# Nanobody substitutions against arsenate reductase

The target is arsenate reductase (glutaredoxin): MSYIYYHNPRCRKSRETLEFLKEKGVEPELFFYLKTPPSFSELKEVIEKLGIKPLELIRKNEKIYKEQFKGKDFTDDQWIEIMVENPKLIERPILITEEKAVIGRPKENVLELI

The starting binder is a nanobody (VHH): QWQLVESGGGLVQAGGSLRLSCTASGFTISNLYGGWYRQTAGNEREWVAFISLLGITMYADSVKGRFTISRDNAKNTVYLQMNSLKPEDTAVYYCATGPAGFNRETGAADYWGQGTPVTVSS

Predicted structure:
């Protein structure tokens, strides 16, 4: 089973959920999305695996969201572009398999995939 | 041989307007993101504006509401309309293009122009 993990090492929840996975014997491939943002097609695929609307993946407490994007009527693809260009907007952590993905908040959500 | 050439810079009085153009040759910009940056002497280059493939625009706080980035893919050109100019906008302005994931923090663009100076007098 192949796992990819969208990780922010400065985020407590991202670190906690990764430790939880290790306790369960899962060592995912870490993807440091803030240093190397996903491509549009990669992020779109992740969102499809999550089964959510792109806007639901956005961290809405971020200053740039509030100041430049909040309340605007963008398409799903435009919201994906916004996250690619502003990767701090991407909610984390995310555990990804070949078929499914889950947001690891709370950490127990990852049990669905392991 | 690729080129990315800025034009439209110059001297303008405070409160005035300029339109910068950035035209690519030797490559097509329609599948690339566009951006404008500026630099004053002795300082690091500062991001100004950005436009995505799907037309999402973003602006630095210092220019929001005054500057408008746009693109014309048929002319292989990115524009920066600068209105209500202030002396603080004086800088050399650089156009940049790059693939998706080119972002403000890295400044990592595939192509950069040579810059066009803009001076805003009080």

The site is largely helical, with the target's acidic D77, E81 and E85 near its hydrophobic F69, F74 and I82. All three binding loops of the nanobody, CDR1 to CDR3, reach this surface. Residues are numbered sequentially along each chain, not by an antibody scheme.

All structures and outcomes here are computed, not measured. Each round alters the baseline, meaning the best binder so far, and only substitutions that improve on it are carried forward.

## 1. F50R

Binder F50, in CDR2, rests against target E85. Would you expect F50R to destabilise the complex?

Yes, it likely does. No reliable pose emerges, so placing a positive charge near an acid is apparently not enough.

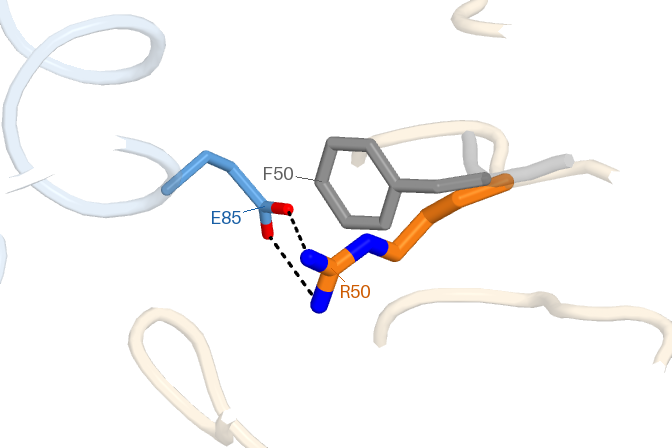
F50R beside target E85, with the old side chain gray, the new one orange and target residues blue. The close-ups each come from a single predicted structure, whose polar contacts are dashed; the text goes by what most predictions agree on, which may be fewer bonds.

## 2. L54Y

Binder L54, in CDR2, lies against target D77, Q78 and E81, and its backbone hydrogen-bonds to the last two. How does L54Y fare against the baseline?

It is predicted to fare worse. Its placement is uncertain, but the ring may be too bulky here.

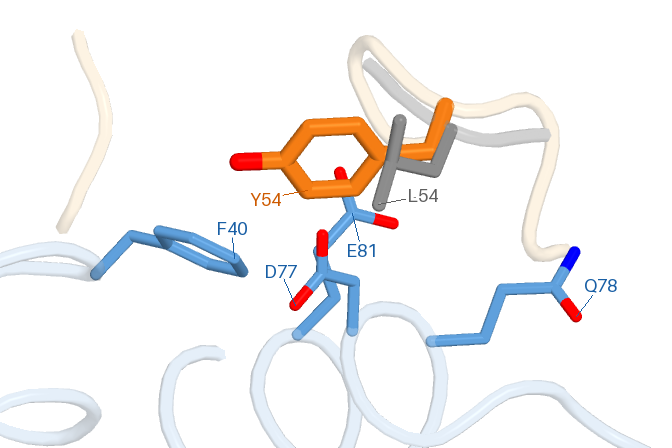
L54Y, overlaid on the baseline pose, with target F40, D77, Q78 and E81.

## 3. F50Y

F50Y adds a hydroxyl to the ring touching target E85. Would it change binding?

Yes, predicted binding weakens. The new contacts are unresolved; perhaps the hydroxyl is buried without a partner.

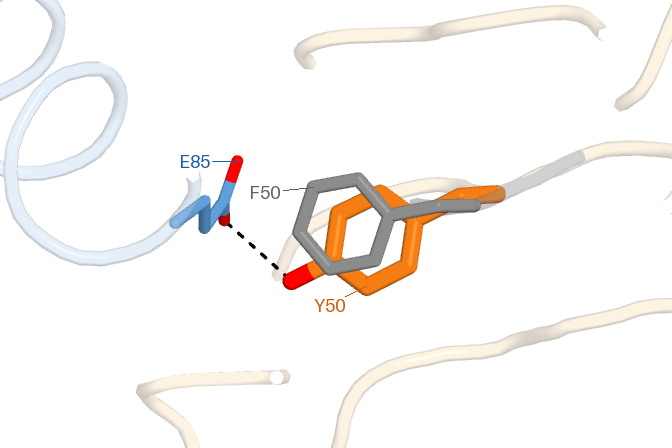
F50Y beside target E85.

## 4. L54R

L54R puts a positive charge where leucine meets target D77, Q78 and E81. Would you expect a less stable complex?

Yes, stability likely falls. The model finds no convincing arrangement, and leucine's fit may matter more than complementary charge.

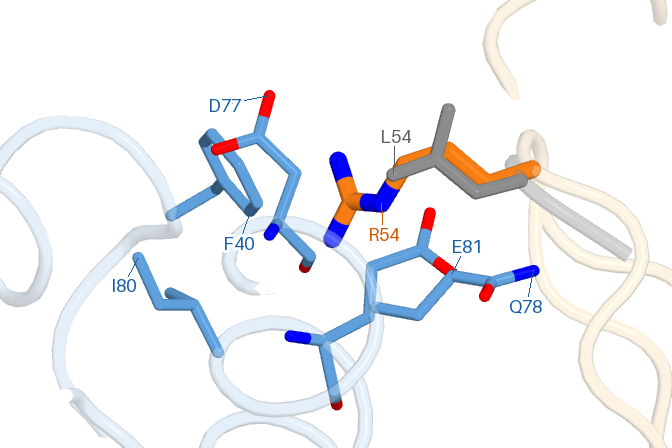
L54R, overlaid on the baseline pose, with target D77, Q78, I80 and E81.

## 5. Y33F, S52D and N103D

Binder Y33 (CDR1) touches and hydrogen-bonds to target E85, binder S52 (CDR2) hydrogen-bonds to target E81, and binder N103 (CDR3) has no consistent partner. How do Y33F, S52D and N103D fare together?

They fare worse in the prediction, leaving no dependable pose. Removing hydroxyls and adding acids near glutamates could both hurt, but no single substitution can be blamed.

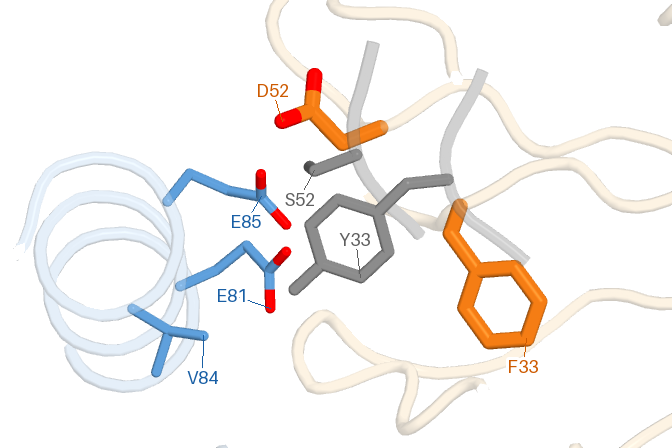
S52D and Y33F with target E81, V84 and E85.

## 6. L54I

L54I reshapes the side chain lying along target D77, Q78 and E81. Would the nanobody bind any differently?

Yes, it is expected to bind more weakly. The geometry is unclear, though branching closer to the backbone might disturb that backbone's hydrogen bonds.

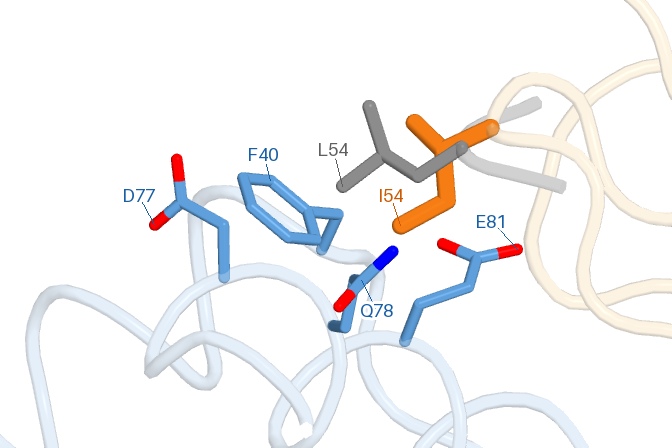
L54I with target F40, D77, Q78 and E81.

## 7. A100R

Binder A100, in CDR3, only grazes target V84 and E85. Would A100R destabilise the complex?

Yes, the complex is likely destabilised. The variant cannot be placed reliably, and arginine may simply not fit here.

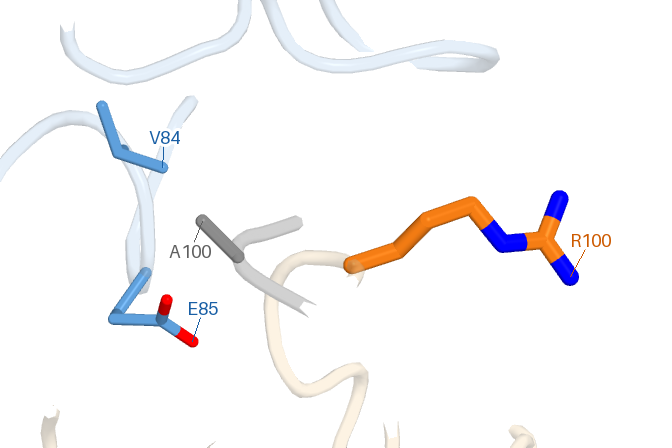
A100R near target V84 and E85.

## 8. G101R

The backbone of binder G101, in CDR3, hydrogen-bonds to target E85. How does G101R compare with the baseline?

It is computed to do worse, with no clear binding mode. The loop may need a conformation that glycine adopts easily.

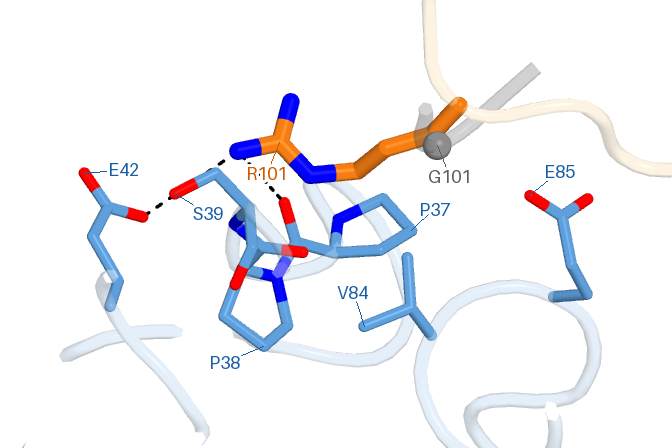
G101R with target P37, S39, E42, V84 and E85.

## 9. G101E

G101E puts an acid on the same backbone that bonds to target E85. Would binding differ?

Yes, modelled binding is weaker and the pose uncertain. Since both charges do worse, losing glycine's small size or flexibility is a plausible cause.

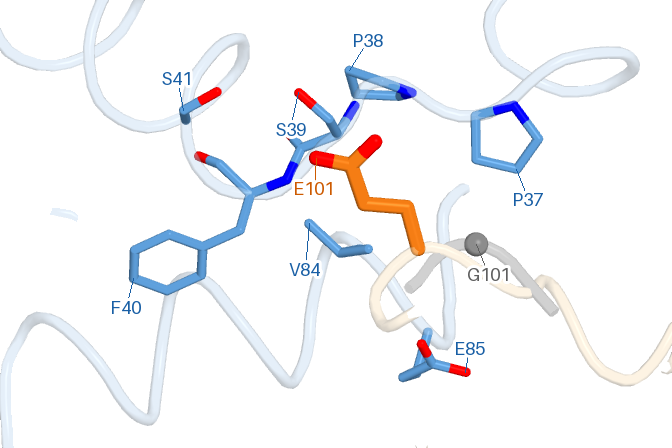
G101E, overlaid on the baseline pose, with target P37, S39, F40, V84 and E85.

## 10. L54K

L54K offers lysine to leucine's neighbours, target D77, Q78 and E81. Would you expect it to destabilise the complex?

Yes, it probably does, and no trustworthy contacts emerge. With tyrosine, arginine and isoleucine also worse, this spot seems to select for leucine's shape.

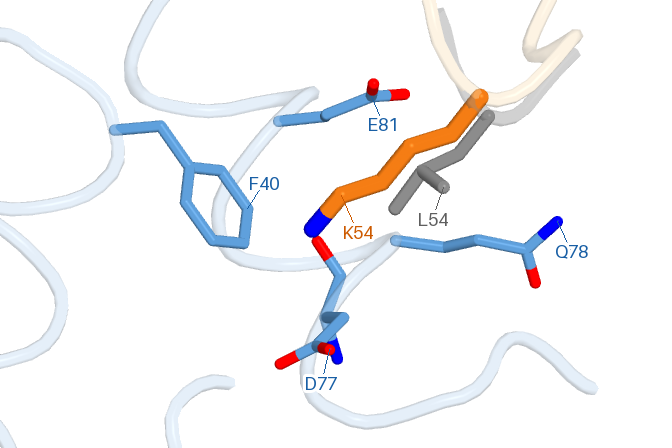
L54K, overlaid on the baseline pose, with target F40, D77, Q78 and E81.

## 11. S52L

S52L removes the hydroxyl that hydrogen-bonds to target E81. How does this variant fare?

It is predicted to fare better and becomes the baseline. Leucine nestles against target E81 and E85. Binder I56 also reaches target E81, while binder F50 and M58 lose touch with target E85 and I64, respectively. Glutamate has a hydrocarbon stem, and covering it may be worth more than serine's bond.

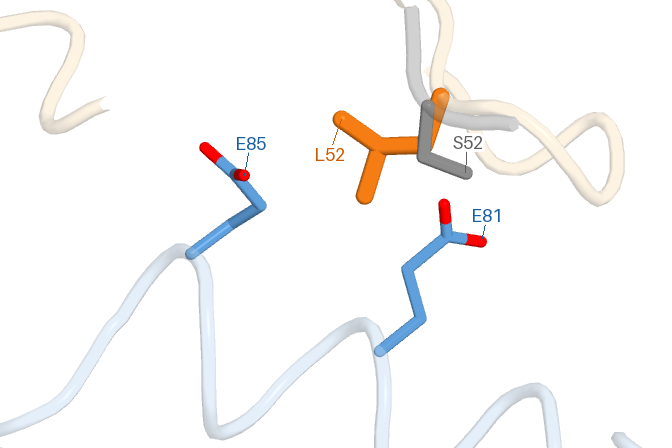
S52L with target E81 and E85.

## 12. L53Y

Binder L53, in CDR2, hydrogen-bonds to target E81 through its backbone. Would L53Y alter binding?

Yes, predicted binding is weaker. That bond survives, and target E85 gains contact with binder M58 and a salt bridge to binder R104 while losing its bond to binder G101. These shifts do not clearly explain the decline.

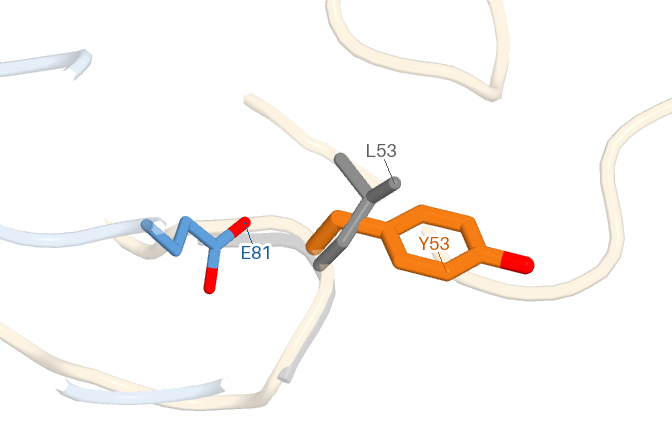
L53Y beside target E81.

## 13. Y33R

In the current baseline, binder Y33 no longer makes lasting contact with the target. Would you expect Y33R to destabilise the complex?

No, the complex is likely stabilised, and Y33R is kept. The arginine forms a salt bridge with target E85. Binder M58, R104 and G101 change contacts just as in round 12, which suggests that this new bridge supplies the gain.

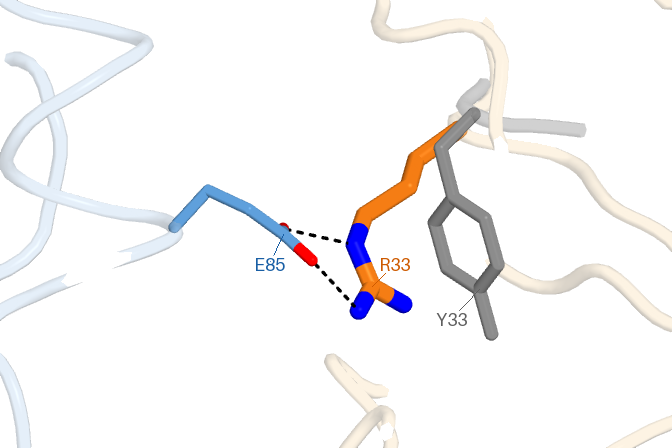
Y33R beside target E85.

## 14. L52H

Binder L52 sits against target E81 and E85. How does L52H compare with the baseline?

It is predicted to fare far worse, with no credible pose. A rigid, polar ring probably cannot reproduce leucine's fit against the glutamates.

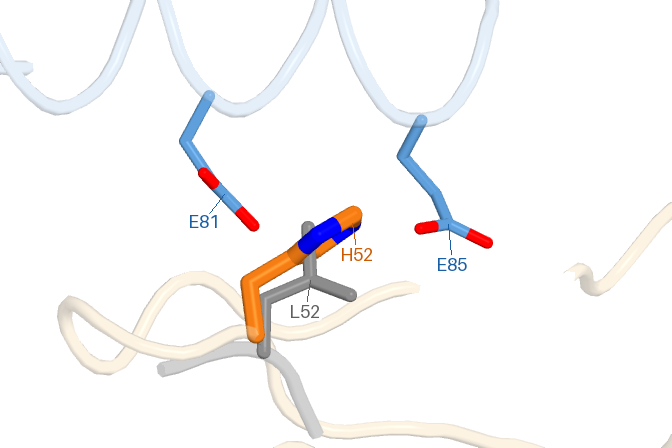
L52H with target E81 and E85.

## 15. I56L

Binder I56, in CDR2, tucks among target F69, F74, Q78, E81 and I82. Would I56L make any difference to binding?

Yes, computed binding is far weaker. No firm placement emerges, but moving the side chain's branch point may spoil a close fit in this largely hydrophobic patch.

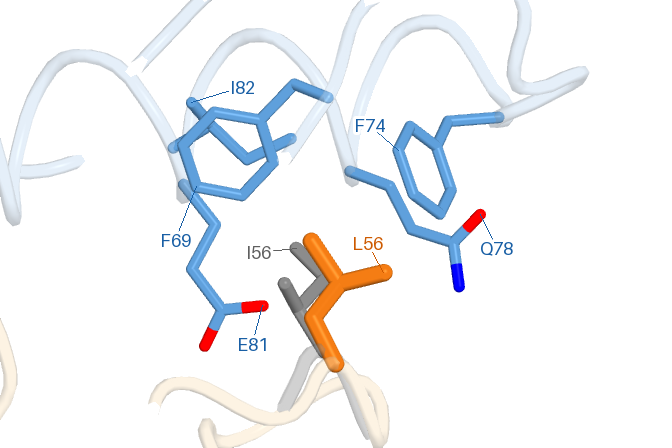
I56L with target F69, F74, Q78, E81 and I82.

## 16. N103R

Binder N103 has no regular partner on the target. Would N103R make the complex less stable?

No, it is likely more stable, and N103R joins the baseline. The arginine reaches target P37, and binder K64 now leans on target E67. Longer reach and positive charge near an acidic surface may both help, although no new salt bridge appears.

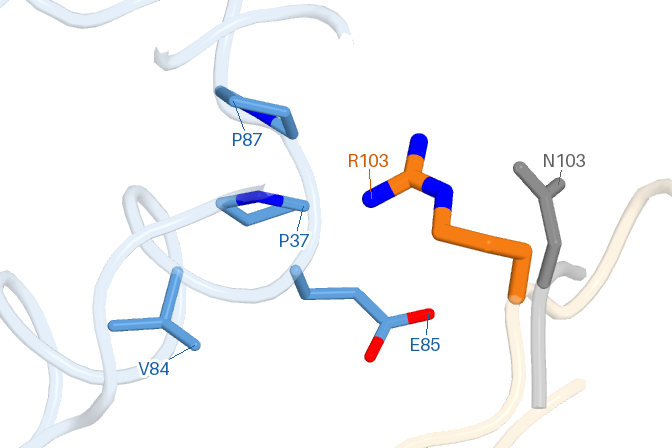
N103R with target P37, V84, E85 and P87.

## 17. L53V, I56V and A100E

Binder L53 bonds through its backbone to target E81, binder I56 contacts target F69, F74, Q78, E81 and I82, and binder A100 now has no persistent contact. How do L53V, I56V and A100E fare together?

They are predicted to fare better, and all are kept. Binder V53 retains the backbone bond, and binder V56 loses only target E81. Binder E100 meets target S39 and F40, hydrogen-bonding to the latter's backbone. Target E85 gains contacts with binder F50, R103 and the R104 backbone, while binder K64 stops leaning on target E67. The new CDR3 foothold may help, as may valine's isoleucine-like branching at position 56, but their contributions cannot be separated.

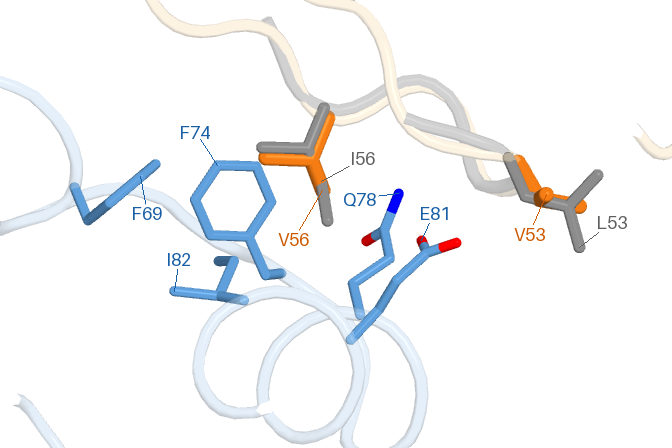
I56V and L53V with target F69, F74, Q78, E81 and I82.

## The resulting design

The best design carries Y33R, S52L, L53V, I56V, A100E and N103R. It is predicted to be far better than the start, and its interface is modelled with confidence.

Its sequence is: QWQLVESGGGLVQAGGSLRLSCTASGFTISNLRGGWYRQTAGNEREWVAFILVLGVTMYADSVKGRFTISRDNAKNTVYLQMNSLKPEDTAVYYCATGPEGFRRETGAADYWGQGTPVTVSS

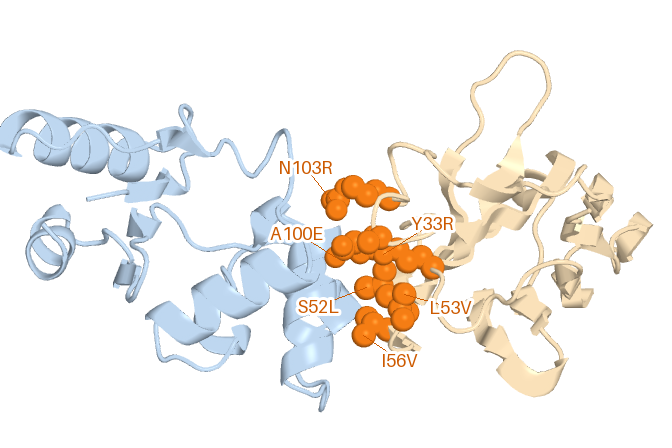
The whole final complex, with the target pale blue, the binder pale orange and side chains that differ from the start as orange spheres.

## What this target wants

The predictions favor a closely fitting hydrophobic CDR2. Binder F50 and L52 cover target E85, with L52 also on target E81. Binder L54 lies along target D77, Q78 and E81, and the backbone at binder positions 53 and 54 hydrogen-bonds to that helix. Position 56 suits a β-branched residue, valine in the best design, against target F69, F74 and I82.

Around target E85, they favor arginines: binder R33 and R104 form salt bridges with it, and binder R103 extends to target P37 and P87. The best design also keeps glycine at 101 and uses glutamate at 100 to reach the backbone of target F40, though that substitution is never tested alone.

They disfavor replacing binder F50, L54 or G101, and placing histidine at 52, tyrosine at 53, leucine at 56 or arginine at 100. Even on this acidic surface, positive charge appears to help only where the side chain fits.